Researcher: How does an antibody grip a surface where exposed strands and neighbouring helices mix greasy side chains with charged ones? The target is a putative quinol monooxygenase from Alteromonadaceae, and the binder is an Fv.

Target sequence: GRSDAFTRGGFAIMPHATAPLSLMLYVVEKEVSLKKIILSGYIDVPNDQIKLVKSALPKHIELTQQENGCLTFKVTQRTNEPNIFDVYEEFVDKEAFEKHQKRVSNSDWGIASKNALRHYVITEV

Starting Fv: VH: QVQLQQPGAELVMPGASVKLSCKASGYTFTNSFMHWVKQRPGEGLEWIGEINPRRGRRNDNQKFKGKATLTVDKSSSTAYMQLSSLTSEDSAVYYCARSDPPPLFAVIMDYWGQGTSVTVSS VL: DIQMTQSPSSLSASLGGKVTITCKASQDFLYQLAWYQHKPGKGPRLLIHYTDKLQPGIPSRFSGSGSGRDYSFSISNLEPVDIATYYCLQSGRGITFGAGTKLELK

Structure prediction before any mutation:
Amino acid sequence: GRSDAFTRGGFAIMPHATAPLSLMLYVVEKEVSLKKIILSGYIDVPNDQIKLVKSALPKHIELTQQENGCLTFKVTQRTNEPNIFDVYEEFVDKEAFEKHQKRVSNSDWGIASKNALRHYVITEV
Amino acid sequence: QVQLQQPGAELVMPGASVKLSCKASGYTFTNSFMHWVKQRPGEGLEWIGEINPRRGRRNDNQKFKGKATLTVDKSSSTAYMQLSSLTSEDSAVYYCARSDPPPLFAVIMDYWGQGTSVTVSS
Amino acid sequence: DIQMTQSPSSLSASLGGKVTITCKASQDFLYQLAWYQHKPGKGPRLLIHYTDKLQPGIPSRFSGSGSGRDYSFSISNLEPVDIATYYCLQSGRGITFGAGTKLELK
């Protein structure tokens, strides 16, 4: 897999909604050879553990952004639902995503957030 | 040891409502989603919905909106599903099942109850 | 919403043999597919999650594979205890069961 994840910090946008069908099929076939993993959703943290999770979050973000293959990593606490943290993650391929998950499960973040309920959707692009 | 205890059977009249229970033990009730699943005689499994036991927030299969209402009682570690306006189409076995959010995602419905057989008859 | 087409609806196989069951989705999703065994009078039993991860205590003669829209489940060295109905479940885009496959030994 190509490692250009380090040059992109945002969502991949599919080209041209107005392109002819044959051109769109050609473009999709070329881009599908690079299958990024996108995880989006939120976690629901127990009210009495919000402070603990917030304190572990900056380091978690830092460590994740340093991972080879992490393209985007955003975690944002909701202002009107302080126990809910919205999550958006983008990784260059499945291997990078699974290495991330393995690291997180044994990390300080994994420990701090072990009681969070996770509502995720995971796709390939 | 994870257990989800459901009553074995309920006999109910058409047009009535019934409230099915699922009592959880062996884990922290509020750390796992609870799901409900329907199986009519001779048919497959059909997902009804899920509930976040911490907040009571539901995610329901659109087919069952207006038919099934999911609730929890945190103090007794019990999930409930109320079925309303019962008809013969509601005669089925109803299962509860929990989802444990593991370090790797997507371990859904890893432990199940034994099911409650609901029979709707006059 | 994703539709899951599970094939075949039923099958017969010999002791010691191998069977393969497939589930095809109407849309792509990422590996969030599970396989359940269901015997009459009991709750379903999770066998495999995340396409190919065996649950603790499940024999290695059960296996899963797949990606995108196409997923497979196999049982090798069939035993009498394997008589059951098997279901796939996708949880990547909502939650949808396949229609089930009834396995009989012959």

Modeller: It has to cover the nonpolar patches while giving nearby polar groups partners in place of water. Every structure and outcome here is a model's prediction, plausible but unverified by measurement. Numbering runs sequentially along each chain. Binder residues are marked heavy or light, and unmarked ones are the target's.

Researcher: Do heavy p.Asn52His, heavy p.Phe105Thr and light p.Arg93Tyr together make a better predicted binder?

Modeller: No, a worse one, with no reliable placement on the target. In the starting design, heavy Asn52 hydrogen-bonds to Asp44, heavy Phe105 lies against Phe97 and Ile122, and light Arg93 grazes Thr123. Disturbing a polar and a hydrophobic anchor at once may be too much. The start remains our reference, the best design so far.

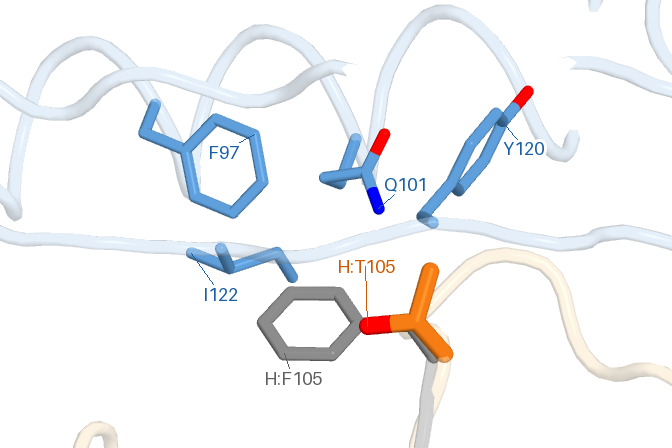
Heavy p.Phe105Thr near Phe97 and Ile122, with the old side chain gray, the new one orange and target residues blue. The close-ups each come from a single predicted structure, whose polar contacts are dashed; the text follows the consensus of the predictions, so the two can differ.

Researcher: What is the predicted effect of heavy p.Pro103Ile with light p.Leu30Ile?

Modeller: Improvement, and a large one. Heavy 103, in CDR-H3, leaves Ser105 and just reaches Arg118. Light 30, in CDR-L1, gives up Ile37, Ile122 and Thr123, keeps Glu124 and gains Lys94. Its neighbour, light Tyr31, moves off Lys94 onto Phe97 and Ile122 and hydrogen-bonds to Glu98. That pairing of ring with hydrophobes and hydroxyl with acid may explain the gain. Both substitutions enter the reference.

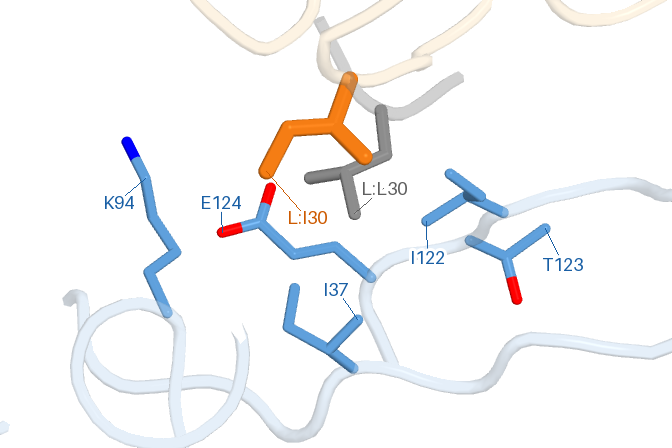
Light p.Leu30Ile with Ile37, Lys94, Ile122, Thr123 and Glu124.

Researcher: Is it correct that heavy p.Arg57Phe with heavy p.Leu104Phe is expected to outperform that reference?

Modeller: Incorrect; it underperforms. Heavy Phe104 meets Gln101 more fully than leucine does, but heavy Phe57 cannot keep the salt bridge to Glu81. Heavy Arg55 takes over that bridge at the expense of its own to Asp44, and light Tyr31 loses Phe97 and Ile122. The losses seem to outweigh the gain, so neither is kept.

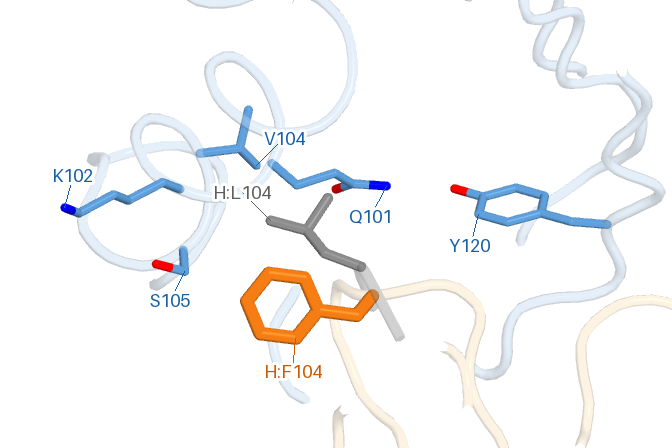
Heavy p.Leu104Phe near Gln101, Val104 and Ser105.

Researcher: Do heavy p.Arg55Asn and heavy p.Leu104Pro improve predicted binding?

Modeller: Yes, they do, and both are carried forward. Heavy Arg55 bridges to Asp44 and hydrogen-bonds to Val45 and Asn47, whereas asparagine only skims Asp44. However, heavy Pro104 settles against Gln101, light Ile30 gains Thr123, and light Gln32 hydrogen-bonds to the Ile122 backbone. Proline may stiffen CDR-H3 usefully, but the credit cannot be divided.

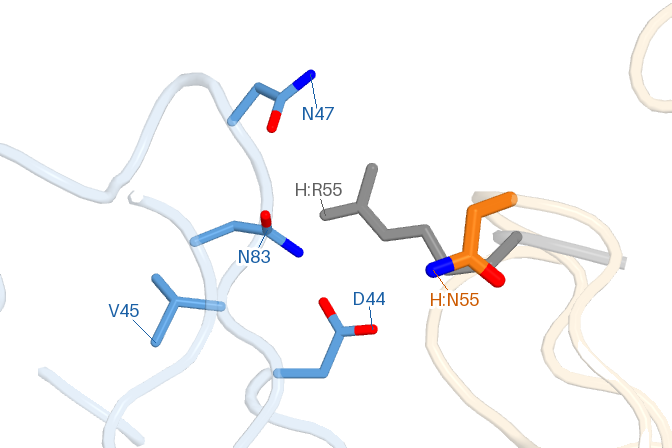
Heavy p.Arg55Asn with Asp44, Val45, Asn47 and Asn83.

Researcher: What verdict describes the prediction for heavy p.Arg57Val with light p.Gly92Arg?

Modeller: Decline, a steep one, leaving no trustworthy pose. Heavy Arg57 sits near the like charge of Arg78 but pairs with Glu81, which valine cannot do. Light Gly92 lies just beside Val121, where arginine may not fit. Either could be responsible, and the reference stands.

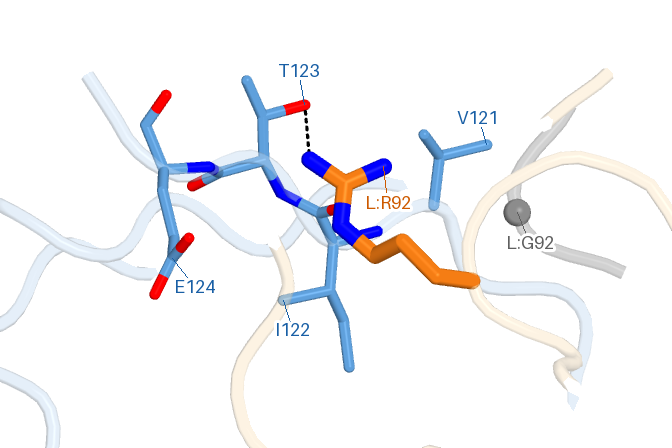
Light p.Gly92Arg beside the target strand from Val121 to Glu124.

Researcher: Would I be correct to expect light p.Gln32Ile to beat the reference?

Modeller: Incorrect; it is predicted to do far worse, and the model cannot dock it convincingly. The glutamine hydrogen-bonds to the backbone of Ile122, and isoleucine's side chain has no polar group to offer. Since nothing else is substituted, that bond to the strand looks important. Glutamine stays.

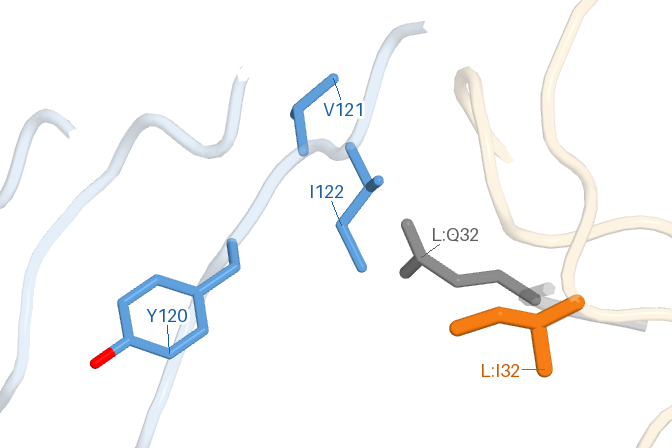
Light p.Gln32Ile with Tyr120, Val121 and Ile122.

Researcher: Do heavy p.Asn31Gln, heavy p.Arg54Phe and light p.Ile30Leu give a better modelled binder?

Modeller: No, a much worse one, without a dependable pose, so all are dropped. Heavy Asn31 hydrogen-bonds to Asn115, and light Ile30 covers Lys94 and Ile122 through Glu124. Heavy Arg54 forms a salt bridge with Asp44 and bonds to the backbones of Asp44 and Asn115. Phenylalanine can supply none of those bonds, making it my main suspect, though it is not tested alone.

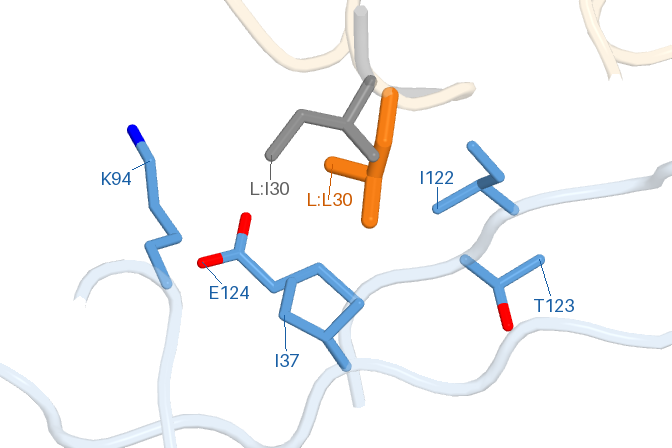
Light p.Ile30Leu, laid onto the earlier design's pose, near Lys94, Ile122 and Glu124.

Researcher: And heavy p.Phe33Tyr?

Modeller: Improvement, as predicted, and it joins the reference. This CDR-H1 ring stays on Leu117 but leaves His119. Heavy Ile103 gains Gly110, and heavy Arg57 no longer sits close to Arg78. The hydroxyl has no evident partner, so the benefit may come from a small repositioning that eases repulsion.

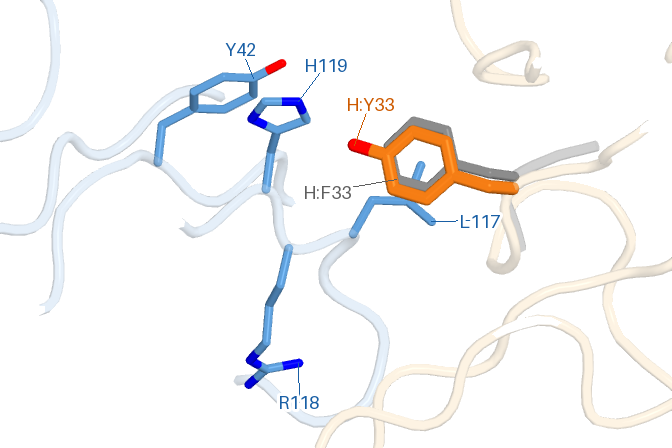
Heavy p.Phe33Tyr with Tyr42, Leu117, Arg118 and His119.

Researcher: Is it correct that heavy p.Ala106Pro outperforms the reference in the predictions?

Modeller: Incorrect; it underperforms and is set aside. Neither residue makes lasting contact with the target. Light Tyr31 gains Lys94, while heavy Pro101 loses its backbone hydrogen bond to Arg118. In this setting proline may reshape the loop unfavourably, but the contacts say little.

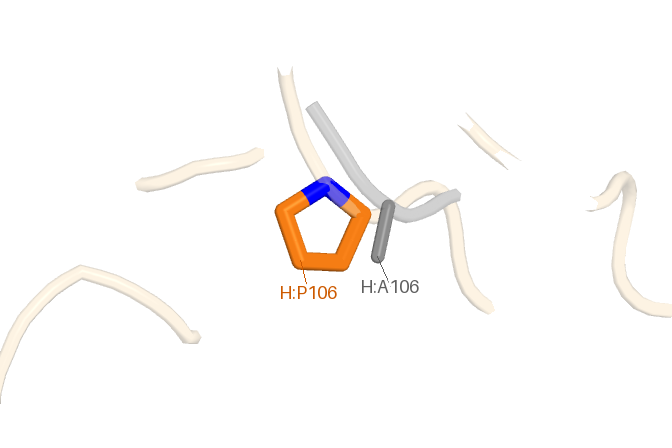
Heavy p.Ala106Pro, with no target residue close enough to draw.

Researcher: Does heavy p.Ile103Gly make a better predicted binder?

Modeller: No, it's about the same, so isoleucine stays. It touches Val104, Ser105, Gly110 and Arg118, whereas glycine makes a backbone hydrogen bond to Arg118, and light Tyr50 gains one to Gln101. Either the new bonds offset the lost packing or that packing is worth little.

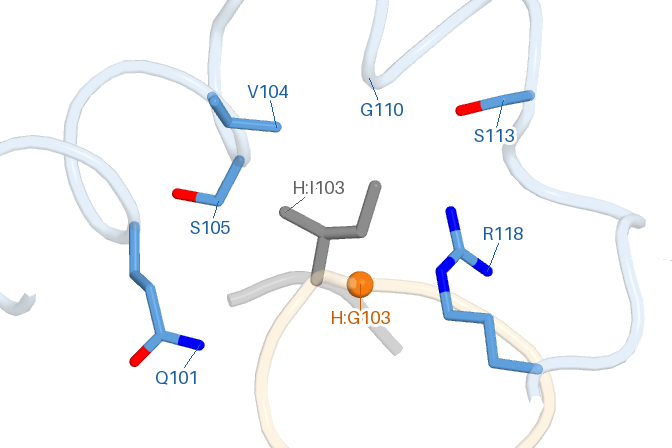
Heavy p.Ile103Gly near Val104, Ser105, Gly110 and Arg118.

Researcher: A verdict on the modelled effect of heavy p.Ile103Thr with light p.Ile30Tyr?

Modeller: Decline, and a large one. Heavy Thr103 holds no stable contact. Light Tyr30 loses Thr123 but reaches Ile37 and Phe97, while light Tyr31 loses Phe97 and its bond to Glu98. The bigger ring appears to displace its neighbour, although threonine may share the blame. Neither is kept.

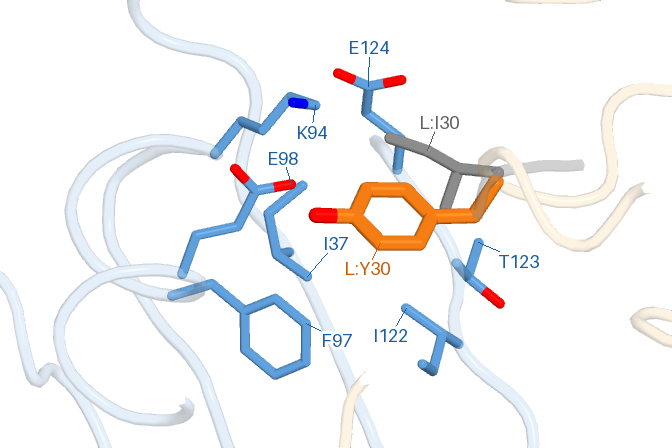
Light p.Ile30Tyr near Ile37, Lys94, Phe97, Glu98 and Ile122.

Researcher: Is it correct to expect heavy p.Ala106Pro with light p.Gln55His to surpass the reference?

Modeller: Incorrect; it falls short in the model, and the reference holds. Neither position engages the target steadily, before or after, and heavy Pro101 again loses its bond to Arg118. This resembles the proline alone, with no sign of rescue by the histidine in CDR-L2.

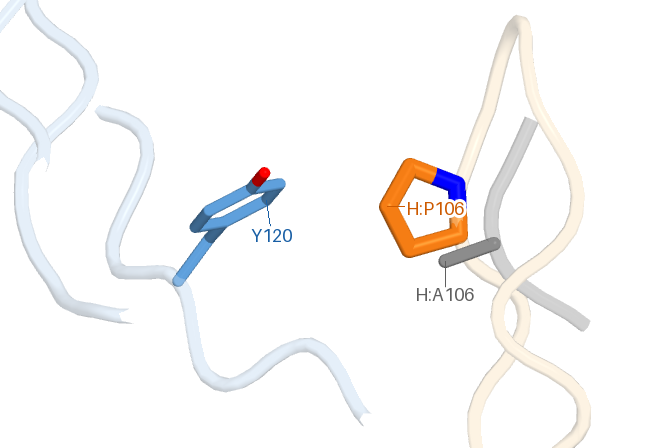
Heavy p.Ala106Pro near Tyr120.

Researcher: Do heavy p.Tyr33Trp, heavy p.Pro104Leu and light p.Ile30Thr strengthen predicted binding?

Modeller: No, they weaken it and are discarded. Heavy Trp33 adds His119 and a hydrogen bond to the Arg118 backbone, and light Thr30 hydrogen-bonds to Lys94. Against that, heavy Leu104 lacks proline's contact with Ser105, and heavy Pro101 loses Arg118. A looser CDR-H3 could be the cost; extra hydrogen bonds evidently guarantee nothing.

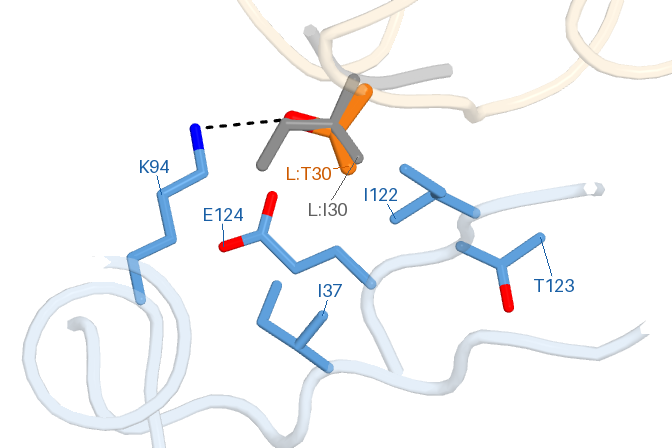
Light p.Ile30Thr near Lys94, Ile122, Thr123 and Glu124.

Researcher: What is the computed consequence of heavy p.Val107Glu with light p.Gln55His?

Modeller: None to speak of, so the reference is unchanged. Old and new residues alike lack persistent target contacts. The bond from heavy Pro101 to Arg118 disappears here too, which suggests its loss alone does not explain the earlier declines.

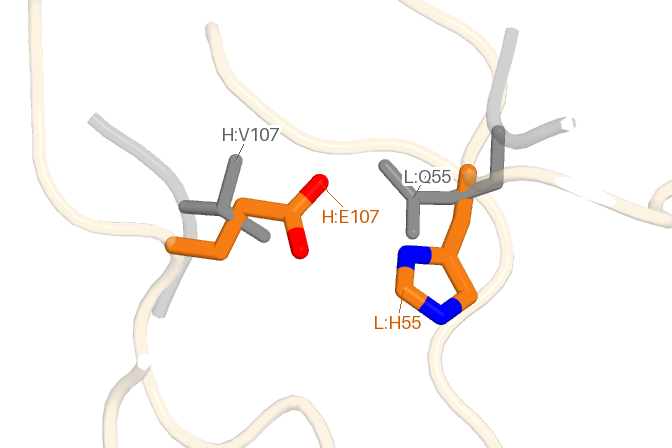
Heavy p.Val107Glu and light p.Gln55His, with no target residue close enough to draw.

Researcher: Is it correct that heavy p.Ala106Pro, heavy p.Val107Glu and light p.Gly92Ala together are predicted to outperform the reference?

Modeller: Correct, and they become the new reference. Both heavy positions now reach the target: heavy Pro106 rests on Ile122, and heavy Glu107 lies against Arg118 and hydrogen-bonds to its backbone. Heavy Phe105 adds a backbone bond to Arg118, heavy Pro104 gains Val104, and heavy Ile103 shifts to Lys114. Light Ala92, like glycine, only brushes Val121. Neither heavy substitution helps in the earlier variants, so I infer a cooperative rearrangement of CDR-H3, possibly involving the alanine.

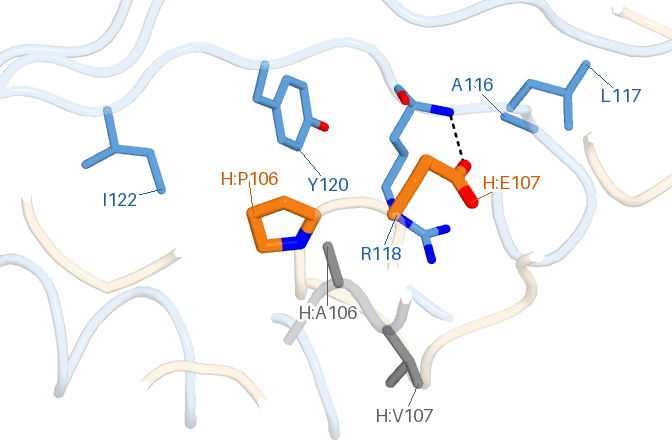
Heavy p.Val107Glu and p.Ala106Pro near Arg118, Tyr120 and Ile122, with the old binder laid onto the new pose.

Researcher: Does heavy p.Asn52Gly make a better binder in the model?

Modeller: No, a worse one, so asparagine stays. Glycine forfeits the hydrogen bond to Asp44. Heavy Asn31 and heavy Arg54 also lose their bonds to Asn115, and the arginine leaves Leu117. The small amide in CDR-H2 seems to hold this whole polar network in place.

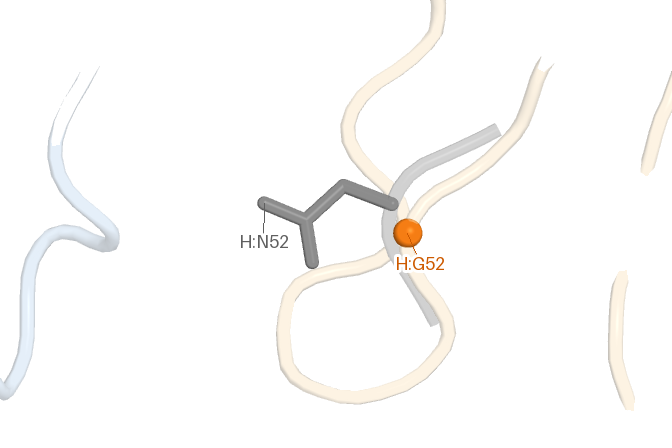
Heavy p.Asn52Gly, with the old binder laid onto the new pose and no target residue close enough to draw.

Researcher: What verdict fits the prediction for heavy p.Asn55Gln with light p.Tyr31Phe?

Modeller: Decline. Heavy Gln55 reaches beyond Asp44 to several residues, but only glancingly. Light Phe31 keeps Phe97 and Ile122 yet loses Glu98, and heavy Pro104 slips off Val104. The missing hydroxyl is the likelier cause, though not isolated. Both are dropped.

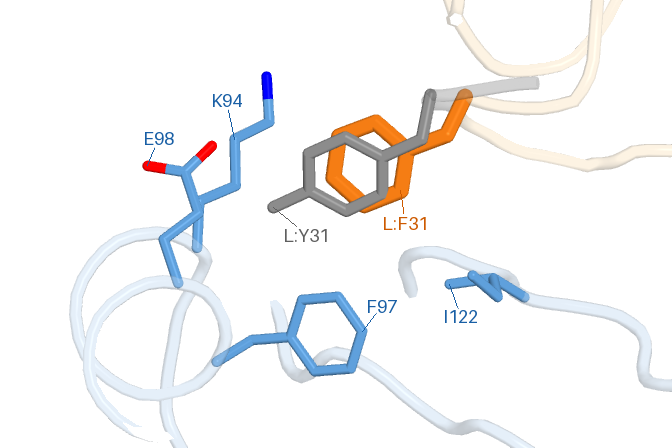
Light p.Tyr31Phe with Lys94, Phe97, Glu98 and Ile122.

Researcher: Which design comes out best overall?

Modeller: The one with heavy Tyr33, heavy Asn55, heavy Ile103, heavy Pro104, heavy Pro106, heavy Glu107, light Ile30 and light Ala92. Its modelled interface is confident, and it is predicted to bind far better than the start.

Final Fv: VH: QVQLQQPGAELVMPGASVKLSCKASGYTFTNSYMHWVKQRPGEGLEWIGEINPRNGRRNDNQKFKGKATLTVDKSSSTAYMQLSSLTSEDSAVYYCARSDPPIPFPEIMDYWGQGTSVTVSS VL: DIQMTQSPSSLSASLGGKVTITCKASQDFIYQLAWYQHKPGKGPRLLIHYTDKLQPGIPSRFSGSGSGRDYSFSISNLEPVDIATYYCLQSARGITFGAGTKLELK

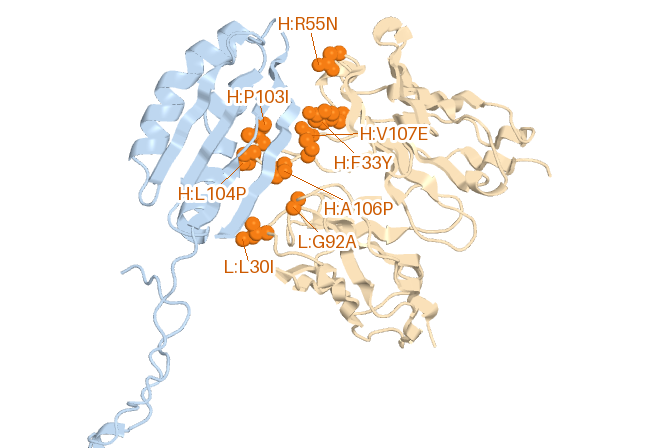
The whole final complex, with the target pale blue, the binder pale orange and side chains that differ from the start as orange spheres.

Researcher: So what does this target want from a binder?

Modeller: The predictions favor a polar network around Asp44 and Asn115, supplied by heavy Asn31, heavy Asn52 and heavy Arg54, with heavy Tyr33 on Leu117 and heavy Arg57 opposite Glu81. On the light side, they favor a compact hydrophobe at 30, a tyrosine at 31 spanning Phe97, Ile122 and Glu98, and glutamine at 32 for the Ile122 backbone. In CDR-H3, they favor heavy Pro104 against the helix, and heavy Pro106 with heavy Glu107 along the strand, introduced together with a small light Ala92. Heavy 103 seems more forgiving.

They disfavor removing the amides at heavy 52 or light 32 and, less certainly because other substitutions accompany them, replacing heavy Arg54 or heavy Arg57 with hydrophobes, adding bulk at light 30 or light 92, or stripping the hydroxyl from light Tyr31.